# Designing a minibinder against a VOC family protein

A phenylalanine on one strand of the target touches four residues of the starting binder, amid a site rich in arginine and lysine. The target is a VOC family protein from Actinomycetes, or possibly one domain of it, and the minibinder has 64 residues.

Target sequence: MRVVDDGLLVGRQHGHCAARNHTLWPSMAAGNGDGDMANSNRIGNVLYPVSDVSAATAFYGEALGLAVKFRDGERFAALDGGGVTLAIAGAEEDVTGGRPAASFKVEDVVETVGKLVEAGAKVVRDPEEGPHEVRAVVEDLWGNLVVVYSARR

Starting binder sequence: MNLKDLAFMSKEEMIEFFKEVREEFEKQGLSKEDLKEFVEMFLDLNGIGMFISPDETVDAVYSN

Every structure here is a computed model, and every outcome a prediction drawn from such models. Each variant mutates the reference, the best binder so far.

## 1. What does Glu40Met do in the second helix?

Prediction: Glu40Met leaves modelled binding about level, so it is not kept. The glutamate has no lasting target contact, and methionine only grazes the target's Arg152.

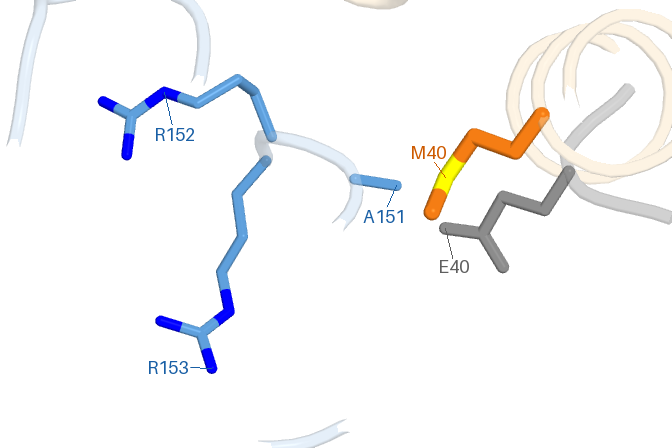
Glu40Met near target Ala151, Arg152 and Arg153, with the old side chain gray, the new one orange and target residues blue. Only one of the repeated predictions is pictured each time, with dashes for its possible hydrogen bonds; the description keeps to bonds found in a majority of the models.

## 2. What if Ile52Leu accompanies Glu40Met?

Prediction: The pair is expected to give a stronger binder and becomes the reference. Leu52, in the loop after the second helix, rests on the target's Phe70 and Phe76 as isoleucine does. The pose shifts, and binder Gly49, Phe51 and Ser53 gain hydrogen bonds to target Arg152 and Arg153. Met40 makes no steady contact and changes little alone, so leucine's different branching may help seat the loop.

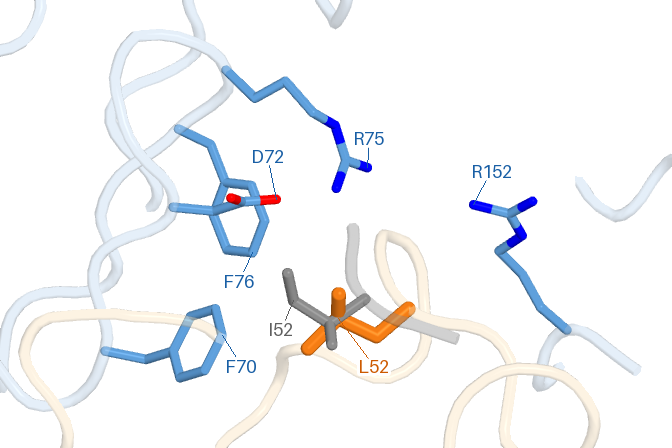
Ile52Leu with target Phe70, Phe76 and Arg152.

## 3. How does Phe25Thr affect the first helix?

Prediction: Phe25Thr makes little difference to the modelled interface, and phenylalanine stays. The ring has no steady target contact in this reference, and threonine merely brushes the target's Leu24.

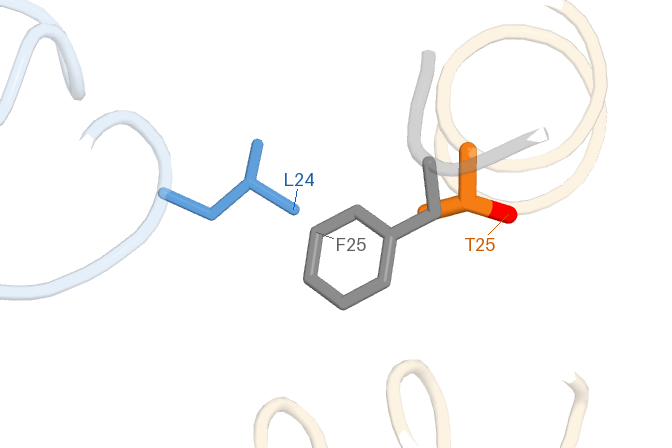
Phe25Thr near target Leu24.

## 4. What follows from Asp44Glu in the second helix?

Prediction: Asp44Glu is expected to be a much weaker binder and is dropped. Both acids form salt bridges with the target's Arg42 and Lys105, but the variant loses the loop's hydrogen bonds to target Arg152 and Arg153. Accommodating one extra carbon probably moves the binder enough to break them.

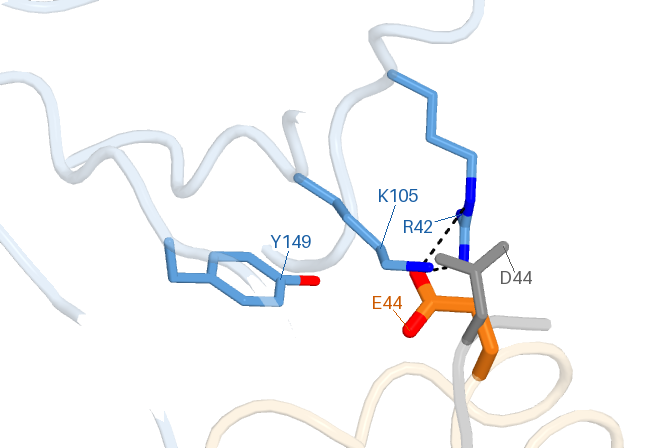
Asp44Glu with target Arg42, Lys105 and Tyr149.

## 5. What does Gly49Asp do in the loop?

Prediction: Gly49Asp is predicted to improve binding and is carried forward. Glycine offers only a backbone hydrogen bond to the target's Arg152. Aspartate keeps it, lies against target Ala151 and adds a salt bridge to target Lys105. That lysine now has two acidic partners, a plausible source of the gain.

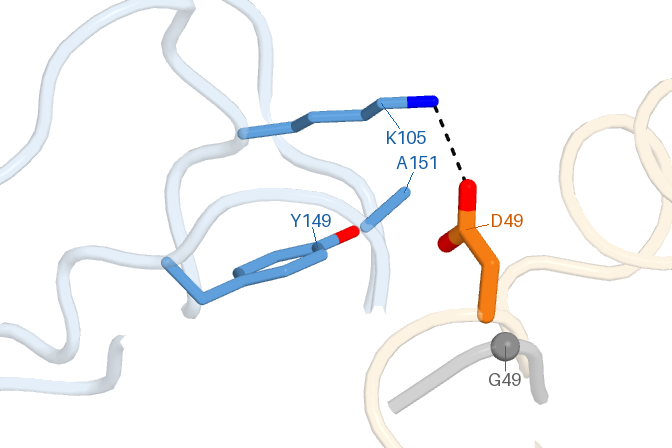
Gly49Asp with target Lys105, Tyr149 and Ala151.

## 6. How do Leu45Gln and Met50Tyr fare together?

Prediction: This variant comes out far behind, with no reliable bound pose, and is discarded. In the reference, helical Leu45 only skims the target's Lys69, while loop residue Met50 nestles against target Ser103, Arg135 and Tyr149. A rigid ring may not fit there, though neither mutation is isolated.

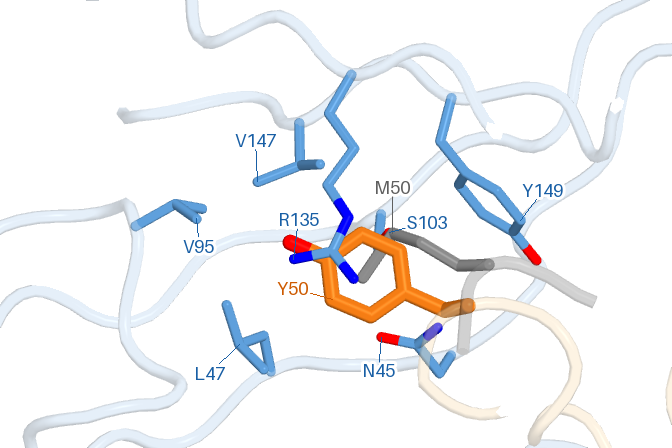
Met50Tyr among target residues including Ser103, Arg135 and Tyr149.

## 7. What happens with Glu20Asp and Leu52Arg?

Prediction: The modelled interface deteriorates sharply, and neither is kept. Position 20, in the first helix, loses a faint contact with the target's Arg2. Arg52 still touches target Phe70 and Phe76 and forms salt bridges with Asp72 and Glu93, but brings its charge close to the target's Arg75. Binder Asp49 also loses its backbone bond to target Arg152. The new salt bridges may not repay placing a cation between aromatic rings and another arginine.

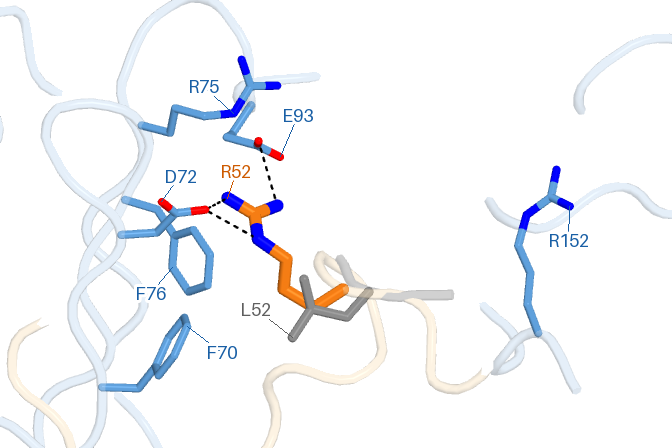
Leu52Arg with target Phe70, Asp72, Arg75, Phe76 and Glu93.

## 8. What does Met50Gln do on its own?

Prediction: Met50Gln is predicted to impair binding, so methionine remains. Glutamine hydrogen-bonds to the target's Ser103 and Arg135, yet binder Asp49 and Phe51 lose their bonds to target Arg152. Nonpolar packing here seems to position the loop better than polar pairing does.

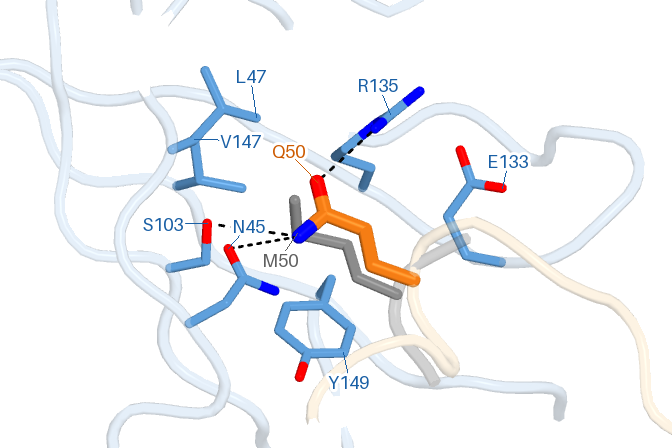
Met50Gln with target Ser103, Arg135 and Tyr149.

## 9. What comes of Met1Ser with Glu37Val?

Prediction: The pair comes out behind and is set aside. Neither the binder's first residue nor position 37, in the second helix, contacts the target steadily before or after. Binder Phe8 nevertheless loses its backbone bonds to target Lys69 and Arg71. The contacts do not explain how either mutation causes this.

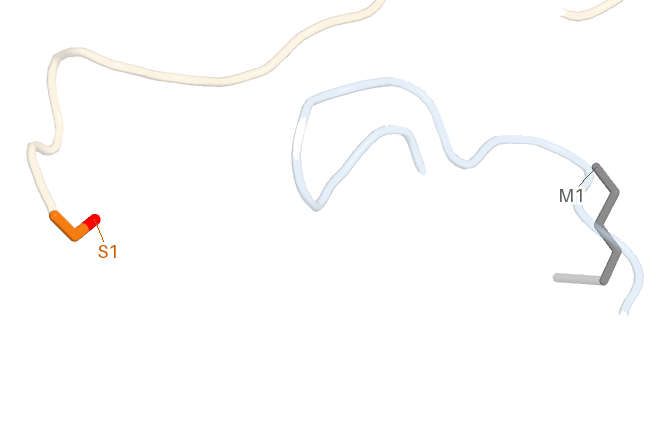
Met1Ser, with the old binder overlaid on the new pose and no target residue near enough to draw.

## 10. How does Phe8Met combine with Glu20Leu?

Prediction: The result is expected to be a weaker binder and is not kept. Phe8, in the opening loop, lies on the target's Phe70 and pairs its backbone with Lys69 and Arg71. Met8 moves to target Val68, and binder Met9 takes over those backbone bonds, suggesting a slip along the strand. Leu20 gives up glutamate's light touch on target Arg2.

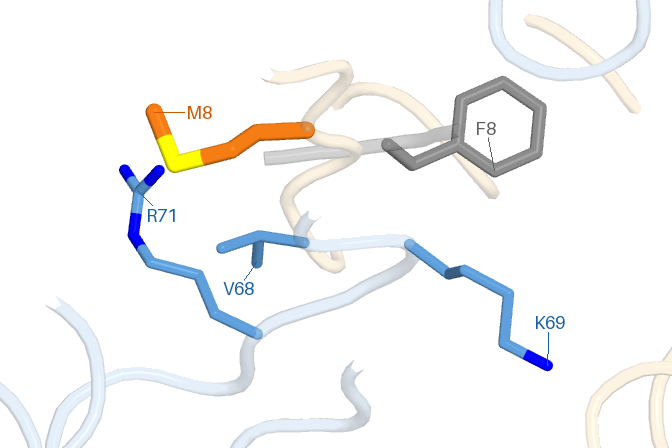
Phe8Met with target Val68, Lys69 and Arg71, the old binder overlaid on the new pose.

## 11. What do Met9Phe and Leu52Ile change?

Prediction: Modelled binding is roughly unchanged, and the reference stands. Phe9, in the opening loop, meets the target's Val68 as methionine does, and Ile52 retains target Phe70 and Phe76. Leucine's apparent edge in variant 2 may therefore depend on context, or be offset here by Phe9.

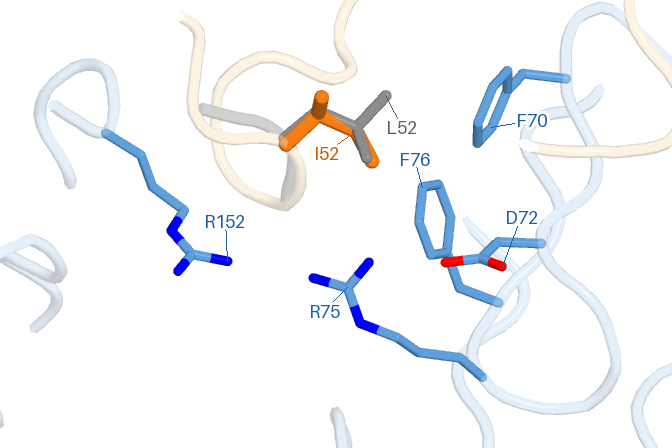
Leu52Ile with target Phe70 and Phe76.

## 12. What about Glu24Tyr with Leu52Met?

Prediction: Together they are predicted to impair binding and are dropped. Position 24, in the first helix, has no steady target contact either way, and Met52 still meets the target's Phe70 and Phe76. A branched side chain may fit those rings better, but the contacts do not settle the cause.

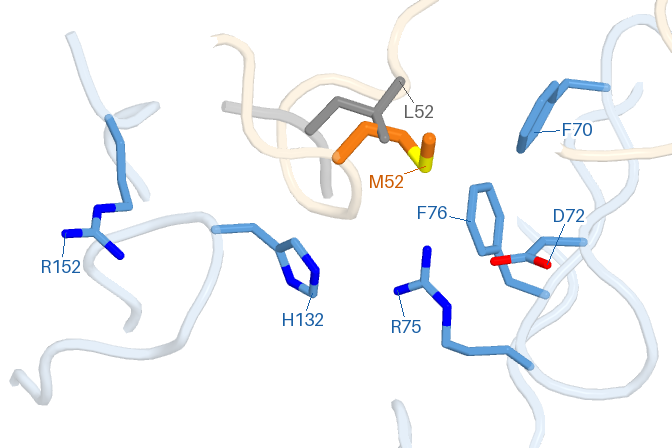
Leu52Met with target Phe70 and Phe76.

## 13. How do Asn2Ser and Glu20Asp fare?

Prediction: They come out about even with the reference, which stays. Position 2, in the opening loop, holds no target contact, and Asp20 no longer grazes the target's Arg2. Binder Ser53 and Glu56 lose contacts with target Arg152 at little apparent cost. This tolerance of Glu20Asp points to Leu52Arg as the main liability in variant 7.

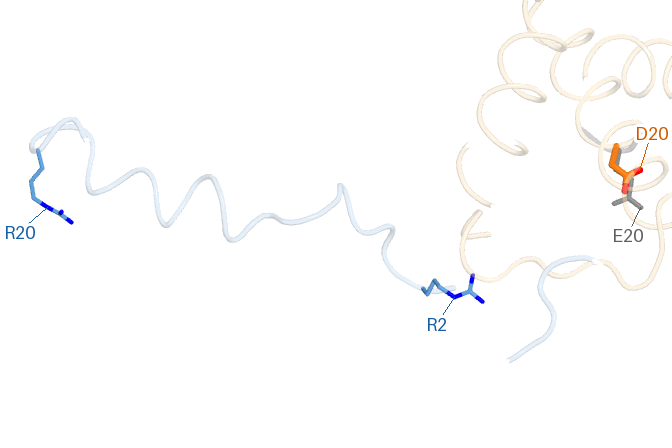
Glu20Asp with target Arg2 and Arg20.

## 14. What does Phe8Ser do to the opening loop?

Prediction: The modelled interface deteriorates with Phe8Ser, so it is discarded. Serine touches the target's Val68 instead of Phe70 and loses the backbone bonds to target Lys69 and Arg71. The loop rearranges, perhaps for want of an aromatic anchor.

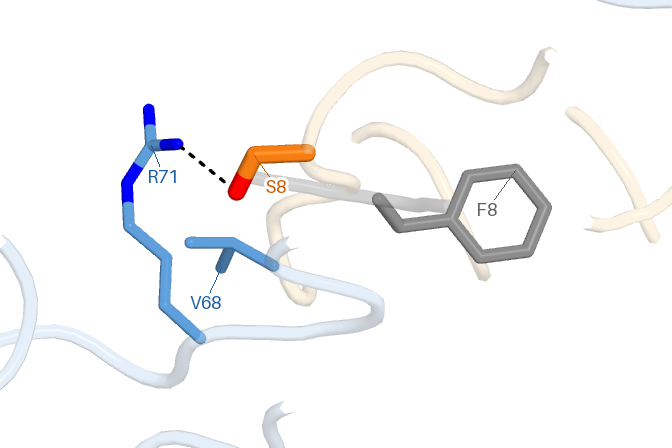
Phe8Ser with target Val68 and Arg71, the old binder overlaid on the new pose.

## 15. What does Phe8Met do alone?

Prediction: Phe8Met is expected to be a weaker binder, and phenylalanine stays. Methionine again trades the target's Phe70 for Val68 and gives up the backbone pairing. This mutation could thus account for variant 10 by itself, and a nonpolar chain appears to be no substitute for the ring.

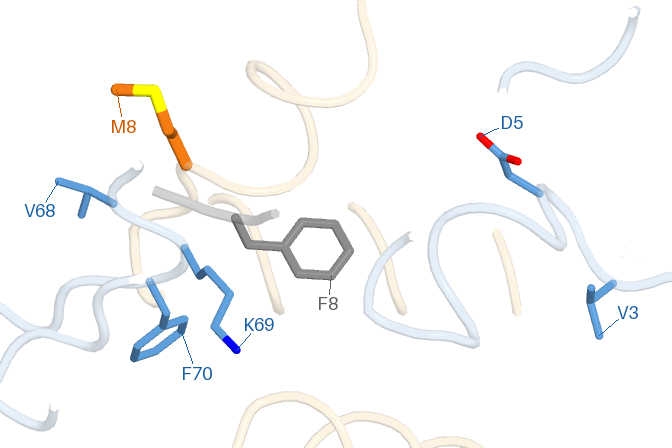
Phe8Met with target Val68, Lys69 and Phe70.

## 16. What follows from Asn2Trp with Met9Asn?

Prediction: The modelled interface improves, and this variant becomes the reference. Trp2 lies against the target's Asp5, where asparagine makes no steady contact. Asn9 only brushes target Val68 and Arg71, replacing methionine's fuller contact with Val68, while binder Lys11 gains packing on target Asp72. Tryptophan's broad ring may add useful contact, but neither mutation can be credited alone.

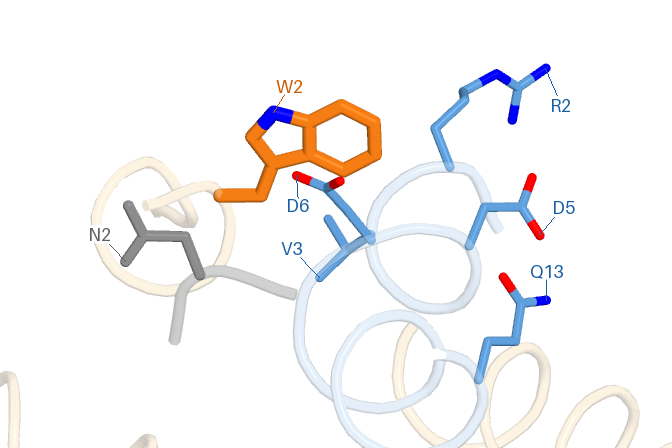
Asn2Trp near target Arg2, Val3 and Asp5.

## 17. How do Leu30Tyr and Phe51Lys fare?

Prediction: The pair comes out far behind, without a trustworthy pose, and is rejected. Leu30, between the first two helices, has no steady target contact. Phe51 fits among the target's Leu47, Phe76, Ala87 and Glu93, with backbone bonds to target Arg75 and Arg152. Putting a charge in that largely nonpolar spot is the likelier cause, though it is not isolated.

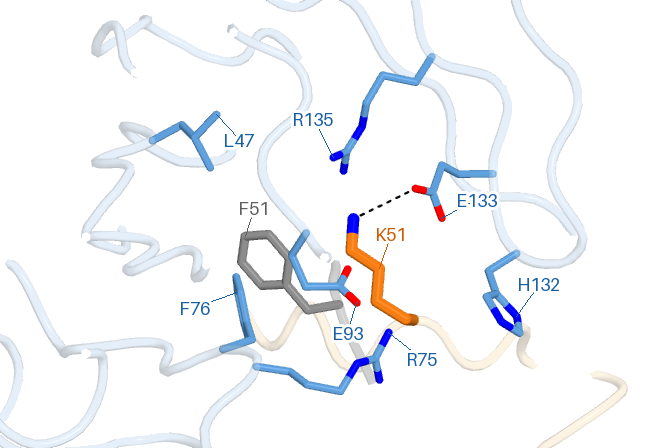
Phe51Lys with target Leu47, Arg75, Phe76 and Glu93.

## What does this target want from a binder?

The best design is variant 16, carrying Asn2Trp, Met9Asn, Glu40Met, Gly49Asp and Ile52Leu. It is expected to be a much stronger binder than the starting design.

Final binder sequence: MWLKDLAFNSKEEMIEFFKEVREEFEKQGLSKEDLKEFVMMFLDLNGIDMFLSPDETVDAVYSN

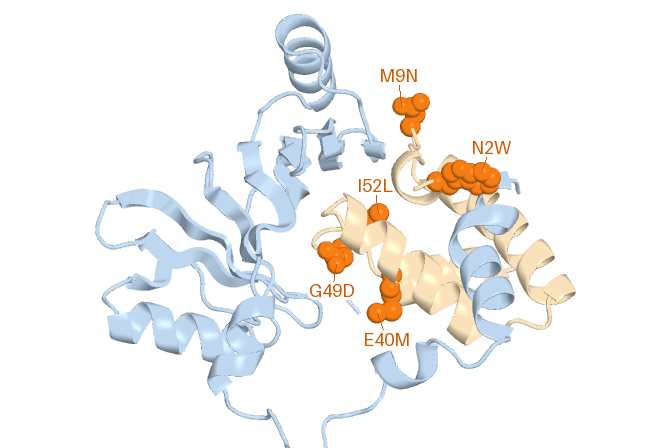
The final complex, target pale blue and binder pale orange, with side chains that differ from the start as orange spheres.

The predictions favor two anchored loops. In the opening loop, aromatic Phe8 covers the target's Phe70 and pairs with its strand, while Trp2 and Asn9 are favored as a pair. The later loop wants nonpolar side chains: methionine at 50, phenylalanine at 51 and a branched leucine or isoleucine at 52, which joins binder Ile48 against target Phe70 and Phe76. Short acids at binder positions 44 and 49 suit the target's Arg42 and Lys105.

The predictions disfavor removing the ring at 8, lengthening Asp44, making position 50 polar and, with less certain attribution, placing positive charge at 51 or 52. New polar contacts appear not to pay when they cost the loop its backbone hydrogen bonds to the target's Arg152.